Client: The target is Protein AUJ17_01800: MRLSISEGKYLMTLARRAIFEYIVSGKRIKADKKEGVLCEKRGVFVTLSTHPSHELRGCIGHPLPVMPLAEAVIENARHSAFSDPRFPPVQKDELALIAIEISVLDVPEIIKVKTPLEYPKKIKVGRDGLIVKSGWYSGLLLPQVPVEWGWKEEEFLSQTCAKANLPTGAWKEGKVEILKFSAQIFSEETPGGKVAEKKIQE

The starting minibinder is: MRVPPREAAEKLKELLEDALESGSAEHLPAFQDFGEPSNVSFELELTGPETVRARVRSSSGRERVEEMPMRALLSVFYAR

This is the structural model for those sequences.
Amino acid sequence: MRLSISEGKYLMTLARRAIFEYIVSGKRIKADKKEGVLCEKRGVFVTLSTHPSHELRGCIGHPLPVMPLAEAVIENARHSAFSDPRFPPVQKDELALIAIEISVLDVPEIIKVKTPLEYPKKIKVGRDGLIVKSGWYSGLLLPQVPVEWGWKEEEFLSQTCAKANLPTGAWKEGKVEILKFSAQIFSEETPGGKVAEKKIQE
Amino acid sequence: MRVPPREAAEKLKELLEDALESGSAEHLPAFQDFGEPSNVSFELELTGPETVRARVRSSSGRERVEEMPMRALLSVFYAR
């Protein structure tokens, strides 16, 4: 079910509160709305970026619909701020310089191909996110990522393979499962400021 | 990683523990074939600057041991 901007703004409030309350008291907050899409199980990623540079500061989430959306946002906001192994924990004064982005995922679907060279034709940069799986290795890239980097479909596939710790050409070899998904993206224009739904350009 | 390897491994352990407790780990490749993720425990041992040995056990006593890059266990937790 698609979210309204009001629901996106509520999720943003939860994300920012989850981080703030954990910094000041160590307490994990709970959602106070239990209606509609907020109770649906959805995949979610919470991305933190430093403002105004837009540099990545943390990004944790899960792609599959295994917990209610509002709870998933709270948990993954906290993890993005404090448990992303790529970054030190967010500090209180730092939070004022952090912009939040929430990506709410639709259920991923397997891309069916007869030959691996069909994969670029089955996906669209600016529409699709990708998950690549092979054995015990997997990797995921959100739909906005290839647009931000200027990748076309083949490069997007290759980079998702690299994200999965696979050779960049692994998608051509036919022993890789690839899934696609779409997302609704809500972003703060400035830290704690106006929230808008991001439109991914094609 | 932008943090020391021991700190990165501890953060990864925390993510995996929380995912198992919440049920959000059930589709992670490392935990496939063990049935319900809530009946699974694991240990991580740092074996190099960016590598860990992951040991996964079910309540029934099934066990899997795999040495892998930390980023392979992280890859479905982050998307950028």
């Amino acid at each position: 079910m698609r979210l309204s901007i009001s629901e996106g703004k509520y999720l943003m409030t939860l994300a920012r509160r989850a981080i703030f309350e954990y910094i000041v008291s160590g307490k994990r907050i709970k959602a106070d709305k239990k209606e509609g899409v907020l109770c649906e199980k959805r995949g979610v990623f919470v991305t933190l970026s430093t403002h105004p540079s837009h540099e990545l500061r943390g990004c944790i989430g899960h792609p599959l619909p295994v917990m209610p959306l509002a709870e998933a946002v709270i948990e993954n906001a906290r993890h993005s701020a404090f448990s992303d192994p790529r970054f030190p924990p967010v500090q209180k004064d730092e939070l004022a310089l952090i912009a939040i982005e929430i990506s709410v995922l639709d259920v991923p679907e397997i891309i069916k191909v007869k030959t691996p060279l069909e994969y670029p034709k089955k996906i669209k940069v600016g529409r699709d996110g990708l998950i690549v799986k092979s054995g015990w290795y997997s990797g995921l890239l959100l739909p906005q990522v290839p647009v931000e980097w200027g990748w076309k479909e083949e490069e997007f596939l290759s980079q998702t393979c690299a994200k999965a710790n696979l050779p960049t050409g692994a998608w051509k070899e036919g022993k890789v499962e690839i899934l696609k998904f779409s997302a609704q993206i809500f972003s703060e224009e400035t830290p704690g400021g106006k929230v808008a739904e991001k439109k991914i350009q094609e | 990683m932008r943090v020391p390897p021991r700190e990165a491994a501890e953060k990864l352990k925390e993510l995996l523990e929380d995912a198992l407790e919440s049920g959000s780990a059930e589709h992670l490749p490392a935990f496939q074939d063990f049935g319900e993720p809530s009946n699974v425990s694991f240990e991580l041992e740092l074996t190099g600057p960016e590598t860990v040995r992951a040991r996964v056990r079910s309540s029934s006593g099934r066990e899997r041991v795999e040495e892998m890059p930390m980023r392979a266990l992280l890859s479905v937790f982050y998307a950028r």

Consultant: Every structure here, and every verdict on whether binding rises, falls or holds, is computed rather than measured.

Client: Binder V76, in helix 2, grazes target F45, G61, P63 and S138, while loop residue A79 rests on target F45 and L142. Before I order V76Q with A79G, does the pair hurt binding?

Consultant: No, it is predicted to help, and this mutant becomes the reference. Q76 settles against target S138, and G79 forms backbone hydrogen bonds with target C59 and L142. Glycine's flexibility may let the tail pair with those backbones, though either swap could supply the gain.

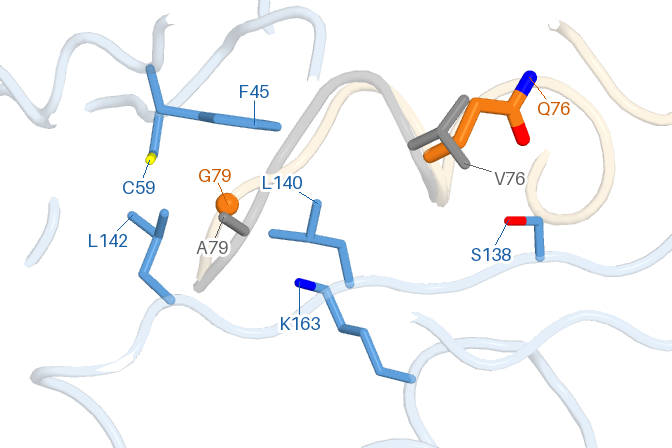
A79G and V76Q near target C59, S138 and L142, with old side chains gray, new ones orange and target residues blue. The close-ups each come from a single predicted structure, whose polar contacts are dashed; the text follows the consensus of the predictions, so the two can differ.

Client: Binder loop residue S24 touches target V66. Does S24L sacrifice binding strength?

Consultant: No, predicted strength is preserved, and the reference stays. Leucine keeps that contact and reaches target H62, but the extra nonpolar surface seems to add little.

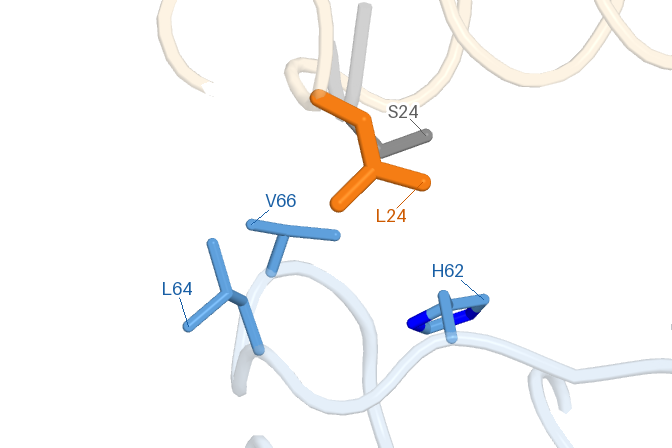
S24L beside target H62, L64 and V66.

Client: Binder loop residue R2 lies against target R86. D18, in helix 1, forms a salt bridge with target R78 and a hydrogen bond with H79, close to the like-charged E75. Will R2M with D18L engage the target more strongly?

Consultant: No, less strongly in the model. M2 shifts to target P85, and L18 meets target M67, E75 and H79. Leucine cannot replace aspartate's polar bonds, a plausible cost, although R2M may contribute.

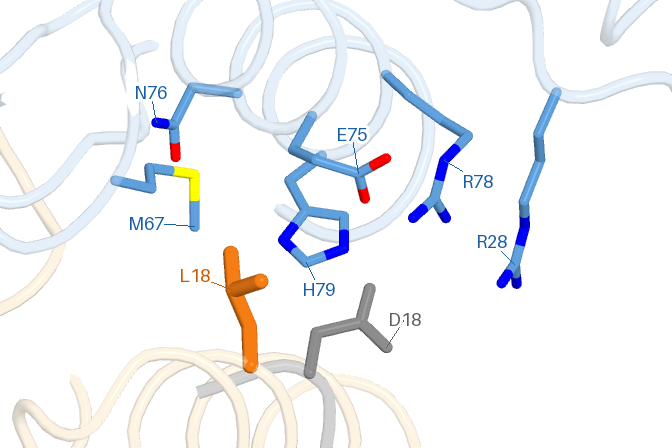
D18L among target M67, E75, R78 and H79.

Client: Binder loop residue V3 contacts target P85 and F87. K11, in helix 1, hydrogen-bonds to the target backbone at D84 and F87. Before V3W with K11N goes on the order sheet, does it hurt binding?

Consultant: Yes, predicted binding suffers. W3 reaches target P89 and bonds to the F87 backbone, but loses valine's backbone bond to P85. N11 bonds to target S83 instead, probably being too short for lysine's partners. Either swap could be responsible.

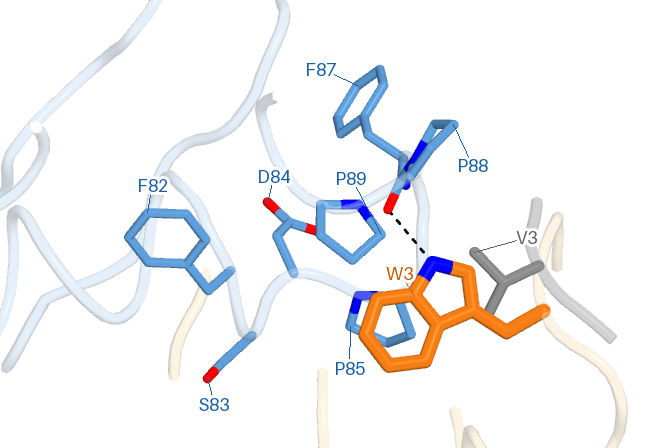
V3W beside target P85, F87 and P89.

Client: Binder L15, in helix 1, nestles against target I60, H79 and S83. Y78, in the tail, touches target I60, P85, R86 and K163. Does L15F with Y78F sacrifice strength?

Consultant: Yes, the predicted loss is large. F15 loses target S83, F78 keeps similar neighbors, and binder K11 and E14 lose hydrogen bonds. A bulkier ring at 15 may displace helix 1, but the pairing leaves that uncertain.

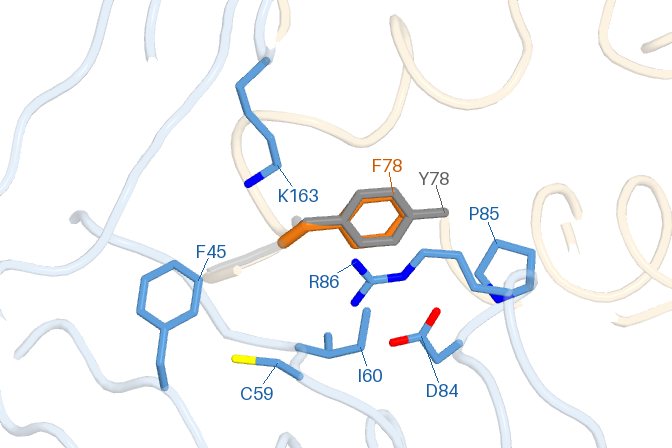
Y78F among target I60, P85, R86 and K163.

Client: Will Y78S alone, replacing that same ring against target I60, P85, R86 and K163, let the binder engage more strongly?

Consultant: Yes, more strongly by prediction, so Y78S joins the reference. Serine gives up the ring's packing and hydrogen-bonds to target K163 through both backbone and side chain. Binder R2 also gains a backbone bond to target R86. A small polar group apparently suits this lysine better.

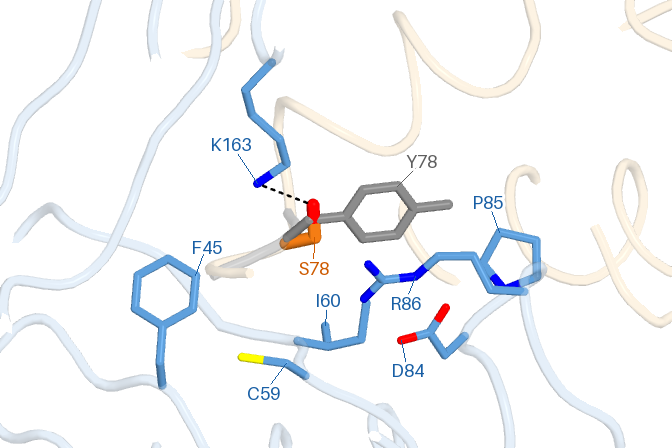
Y78S among target I60, R86 and K163.

Client: Binder V3 now touches target F87 and P88, while binder E67, in strand 3, has no lasting contact. Before I order V3E with E67H, does it hurt binding?

Consultant: No, it is computed as essentially neutral, so the reference stands. E3 keeps both partners and adds target P85, while H67 only brushes target Y137. Glutamate's carbon stem may stand in for valine.

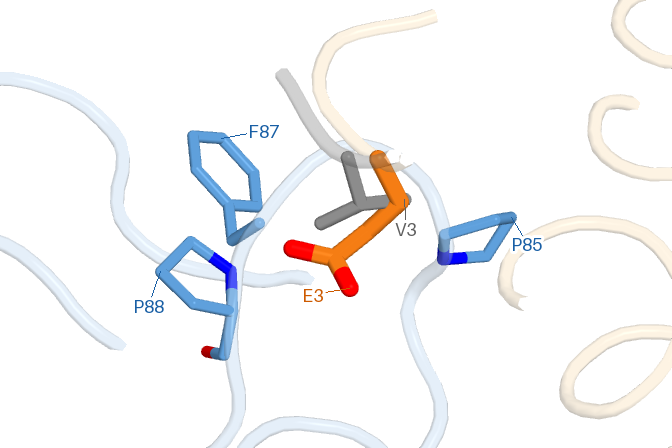
V3E against target P85, F87 and P88.

Client: Binder E14, in helix 1, pairs with the charge of target R78, leans on H79 and hydrogen-bonds to S83. Does E14N sacrifice strength?

Consultant: No, modelled strength holds, and the reference is unchanged. Asparagine only skims target H79 and S83. The lost bonds may be worth little, as often happens where water competes for them.

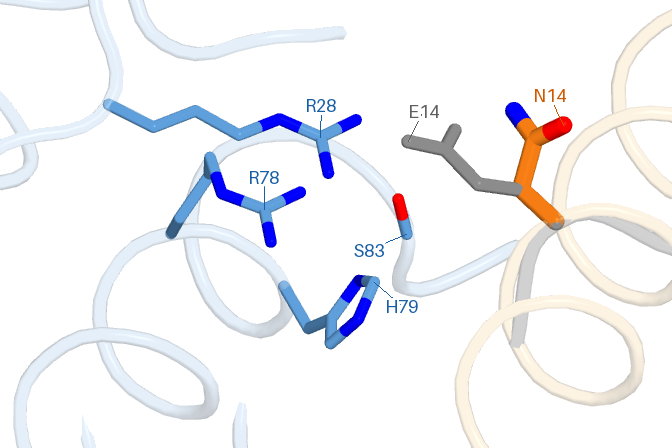
E14N near target R78, H79 and S83.

Client: Binder A54, in strand 2, grazes target W136. Will A54D make it engage more strongly?

Consultant: No, about as strongly in the prediction, so alanine stays. Aspartate finds no stable partner, suggesting that this position lies at the interface's edge.

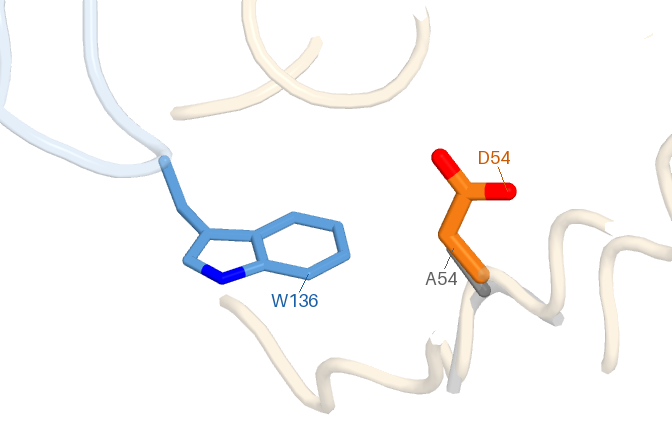
A54D near target W136.

Client: Binder E66, in strand 3, lies on target W136. F77, in helix 2, presses against target I60 and pairs backbones with G61. Before I order E66M with F77S, does it hurt binding?

Consultant: Yes, predicted binding suffers badly. The mutant cannot be placed reliably on the target, so its contacts are unknown. Losing phenylalanine's nonpolar anchor is a plausible cause, though this pair alone cannot establish it.

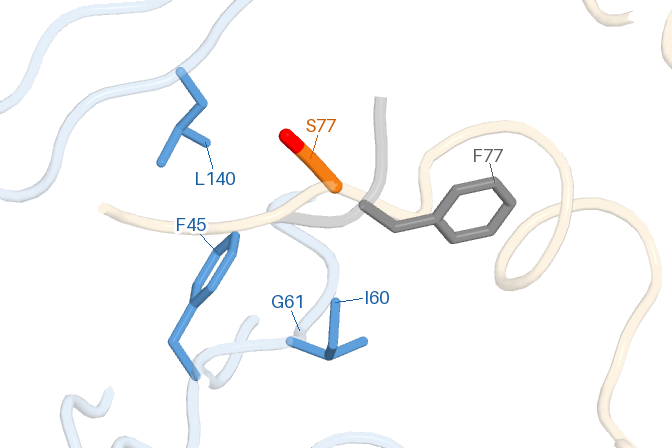
F77S with target F45, I60, G61 and L140.

Client: Binder A8, in helix 1, just reaches target P85, and R64, in strand 3, rests on target W136. Does A8L with R64E sacrifice strength?

Consultant: Yes, a great deal in the model. L8 presses on target P85 and E64 still meets W136, but binder M1 and R2 lose contacts at target P85 and R86. Leucine may crowd that region, or the tryptophan ring may prefer arginine's positive charge.

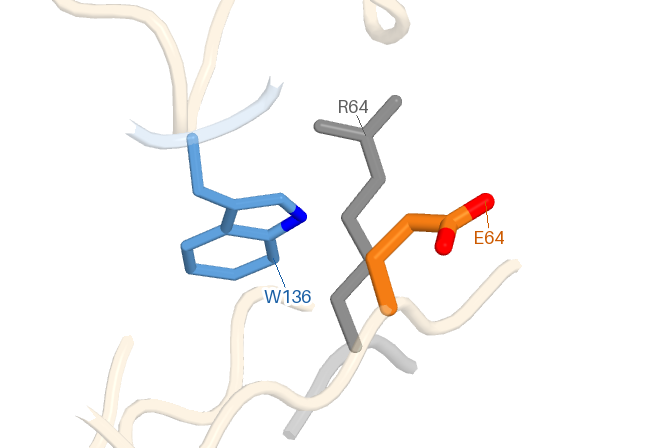
R64E beside target W136.

Client: Binder Q76 now hydrogen-bonds to the backbone of target W136. Will Q76S strengthen engagement?

Consultant: No, it is expected to bind about as strongly, and glutamine stays. Serine loses that bond and only brushes target S138, so the bond looks dispensable.

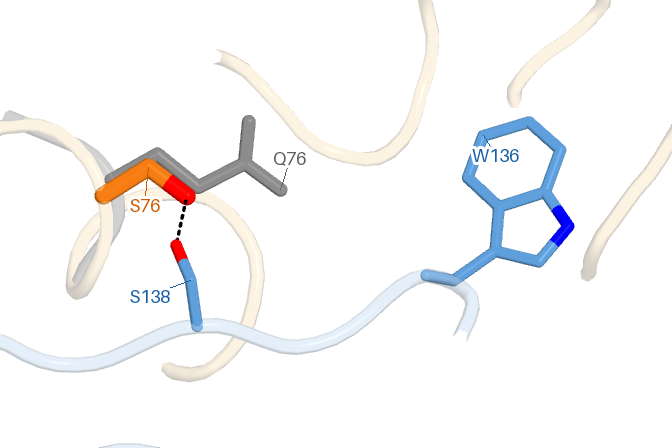
Q76S near target W136 and S138.

Client: Binder loop residue H27 touches target L64, and G79 pairs backbones with target C59 and L142. Before I order H27W with G79Y, does it hurt binding?

Consultant: No, the prediction is essentially neutral, and neither swap is kept. W27 spreads over target P63, L64, I131 and K133. Y79 trades the backbone bonds for packing that includes target F45, L140 and L142, plus hydrogen bonds to T47 and Q144. There seems to be room for a ring, with gains and losses perhaps cancelling.

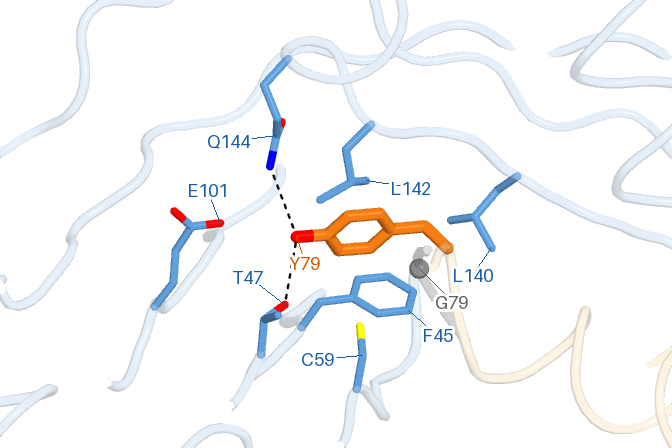
G79Y among target F45, T47, L142 and Q144.

Client: In binder strand 3, E66 contacts target W136 and P69 skims target Y137. Does E66M with P69L sacrifice strength?

Consultant: No, computed strength is preserved, leaving the reference as it is. M66 still meets target W136, and L69 has no regular partner. Methionine's acceptability here points to F77S as the likelier cause of the earlier large loss.

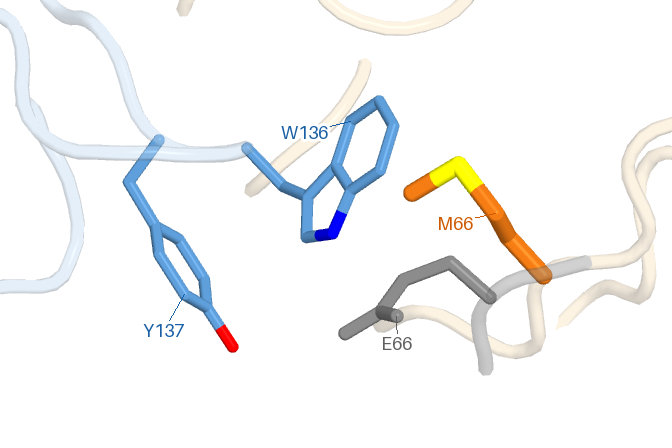
E66M beside target W136 and Y137.

Client: Binder L74, in helix 2, sits against target P85 and R86, and S78 bonds to target K163. Will L74K with S78R engage more strongly?

Consultant: No, less strongly by prediction. K74 keeps only target P85, while R78 brings positive charge close to target R86 and K163. Repulsion is a likely cost, though lost leucine packing may matter too.

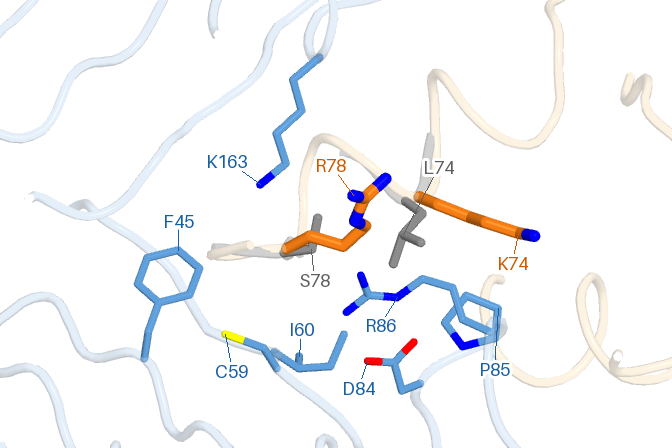
S78R and L74K near target P85, R86 and K163.

Client: Back at binder E14, which contacts target R78, H79 and S83, would ordering E14D hurt binding?

Consultant: No, it is modelled as neutral, and glutamate stays. The shorter acid loses the salt bridge and hardly reaches target H79 and S83. As with E14N, those contacts appear optional.

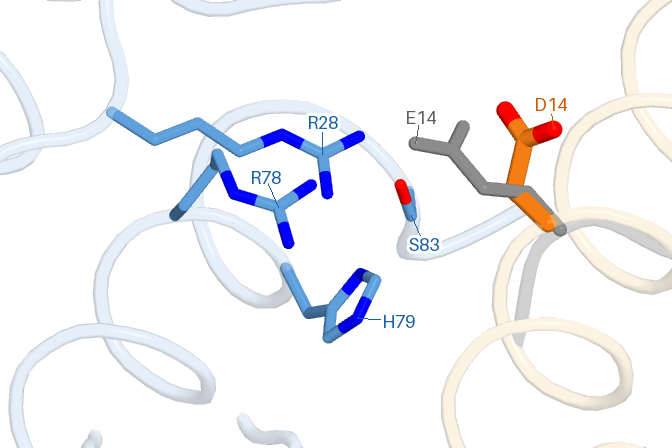
E14D near target R78, H79 and S83.

Client: Binder loop residue P29 and strand residue E66 both touch target W136. Does P29A with E66Q sacrifice strength?

Consultant: No, predicted strength holds, as does the reference. Both replacements still meet target W136, which apparently needs neither proline's ring nor glutamate's charge.

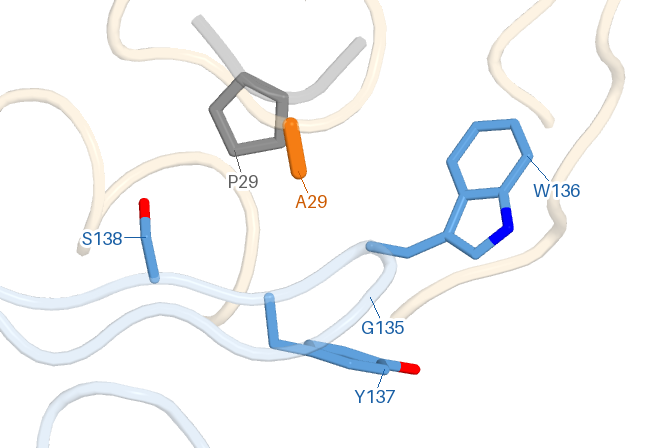
P29A beside target G135, W136 and Y137.

Client: Binder L12, in helix 1, rests on target P85, and binder R64 on target W136. Will L12A with R64I engage more strongly?

Consultant: No, less strongly in the model. A12 scarcely reaches target P85, while I64 stays on W136. Lost leucine packing could explain it, but so could losing arginine, since both mutants lacking R64 fall behind.

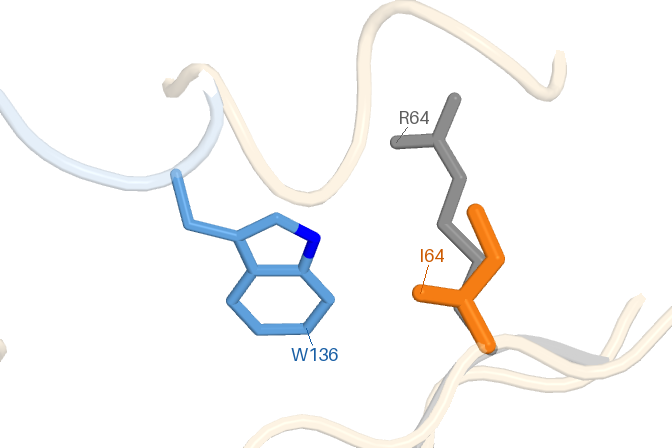
R64I beside target W136.

Client: Which design comes out best overall?

Consultant: The reference carrying V76Q, Y78S and A79G. It is predicted to bind far better than the start, with a confidently modelled interface: MRVPPREAAEKLKELLEDALESGSAEHLPAFQDFGEPSNVSFELELTGPETVRARVRSSSGRERVEEMPMRALLSQFSGR

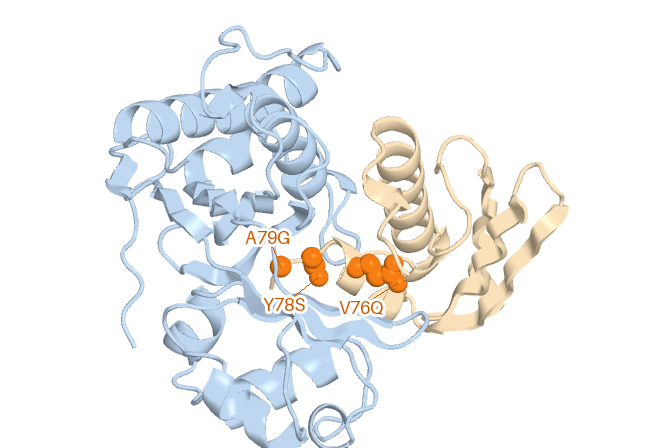
The whole final complex, with the target pale blue, the binder pale orange and side chains differing from the start as orange spheres.

Client: What does this target want from a binder?

Consultant: The predictions favor a tail that hydrogen-bonds to target C59, G61, L142 and K163. That means a nonpolar anchor like binder F77 against target I60, then a small polar residue at 78, the only gain traced to a single swap. Glycine suits binder position 79, though tyrosine also appears to fit.

On evidence from paired swaps, they also favor keeping the binder's long K11 for the target backbone, acidic D18 for target R78 and H79, leucines at 12, 15 and 74 for packing, and R64 against target W136.

They argue against positive charge facing target R86 and K163 and, less certainly, against extra bulk at binder positions 3, 8 and 15. Binder positions 14, 24, 54, 66 and 76 tolerate the alternatives tried, and simply adding contacts does not ensure stronger predicted binding.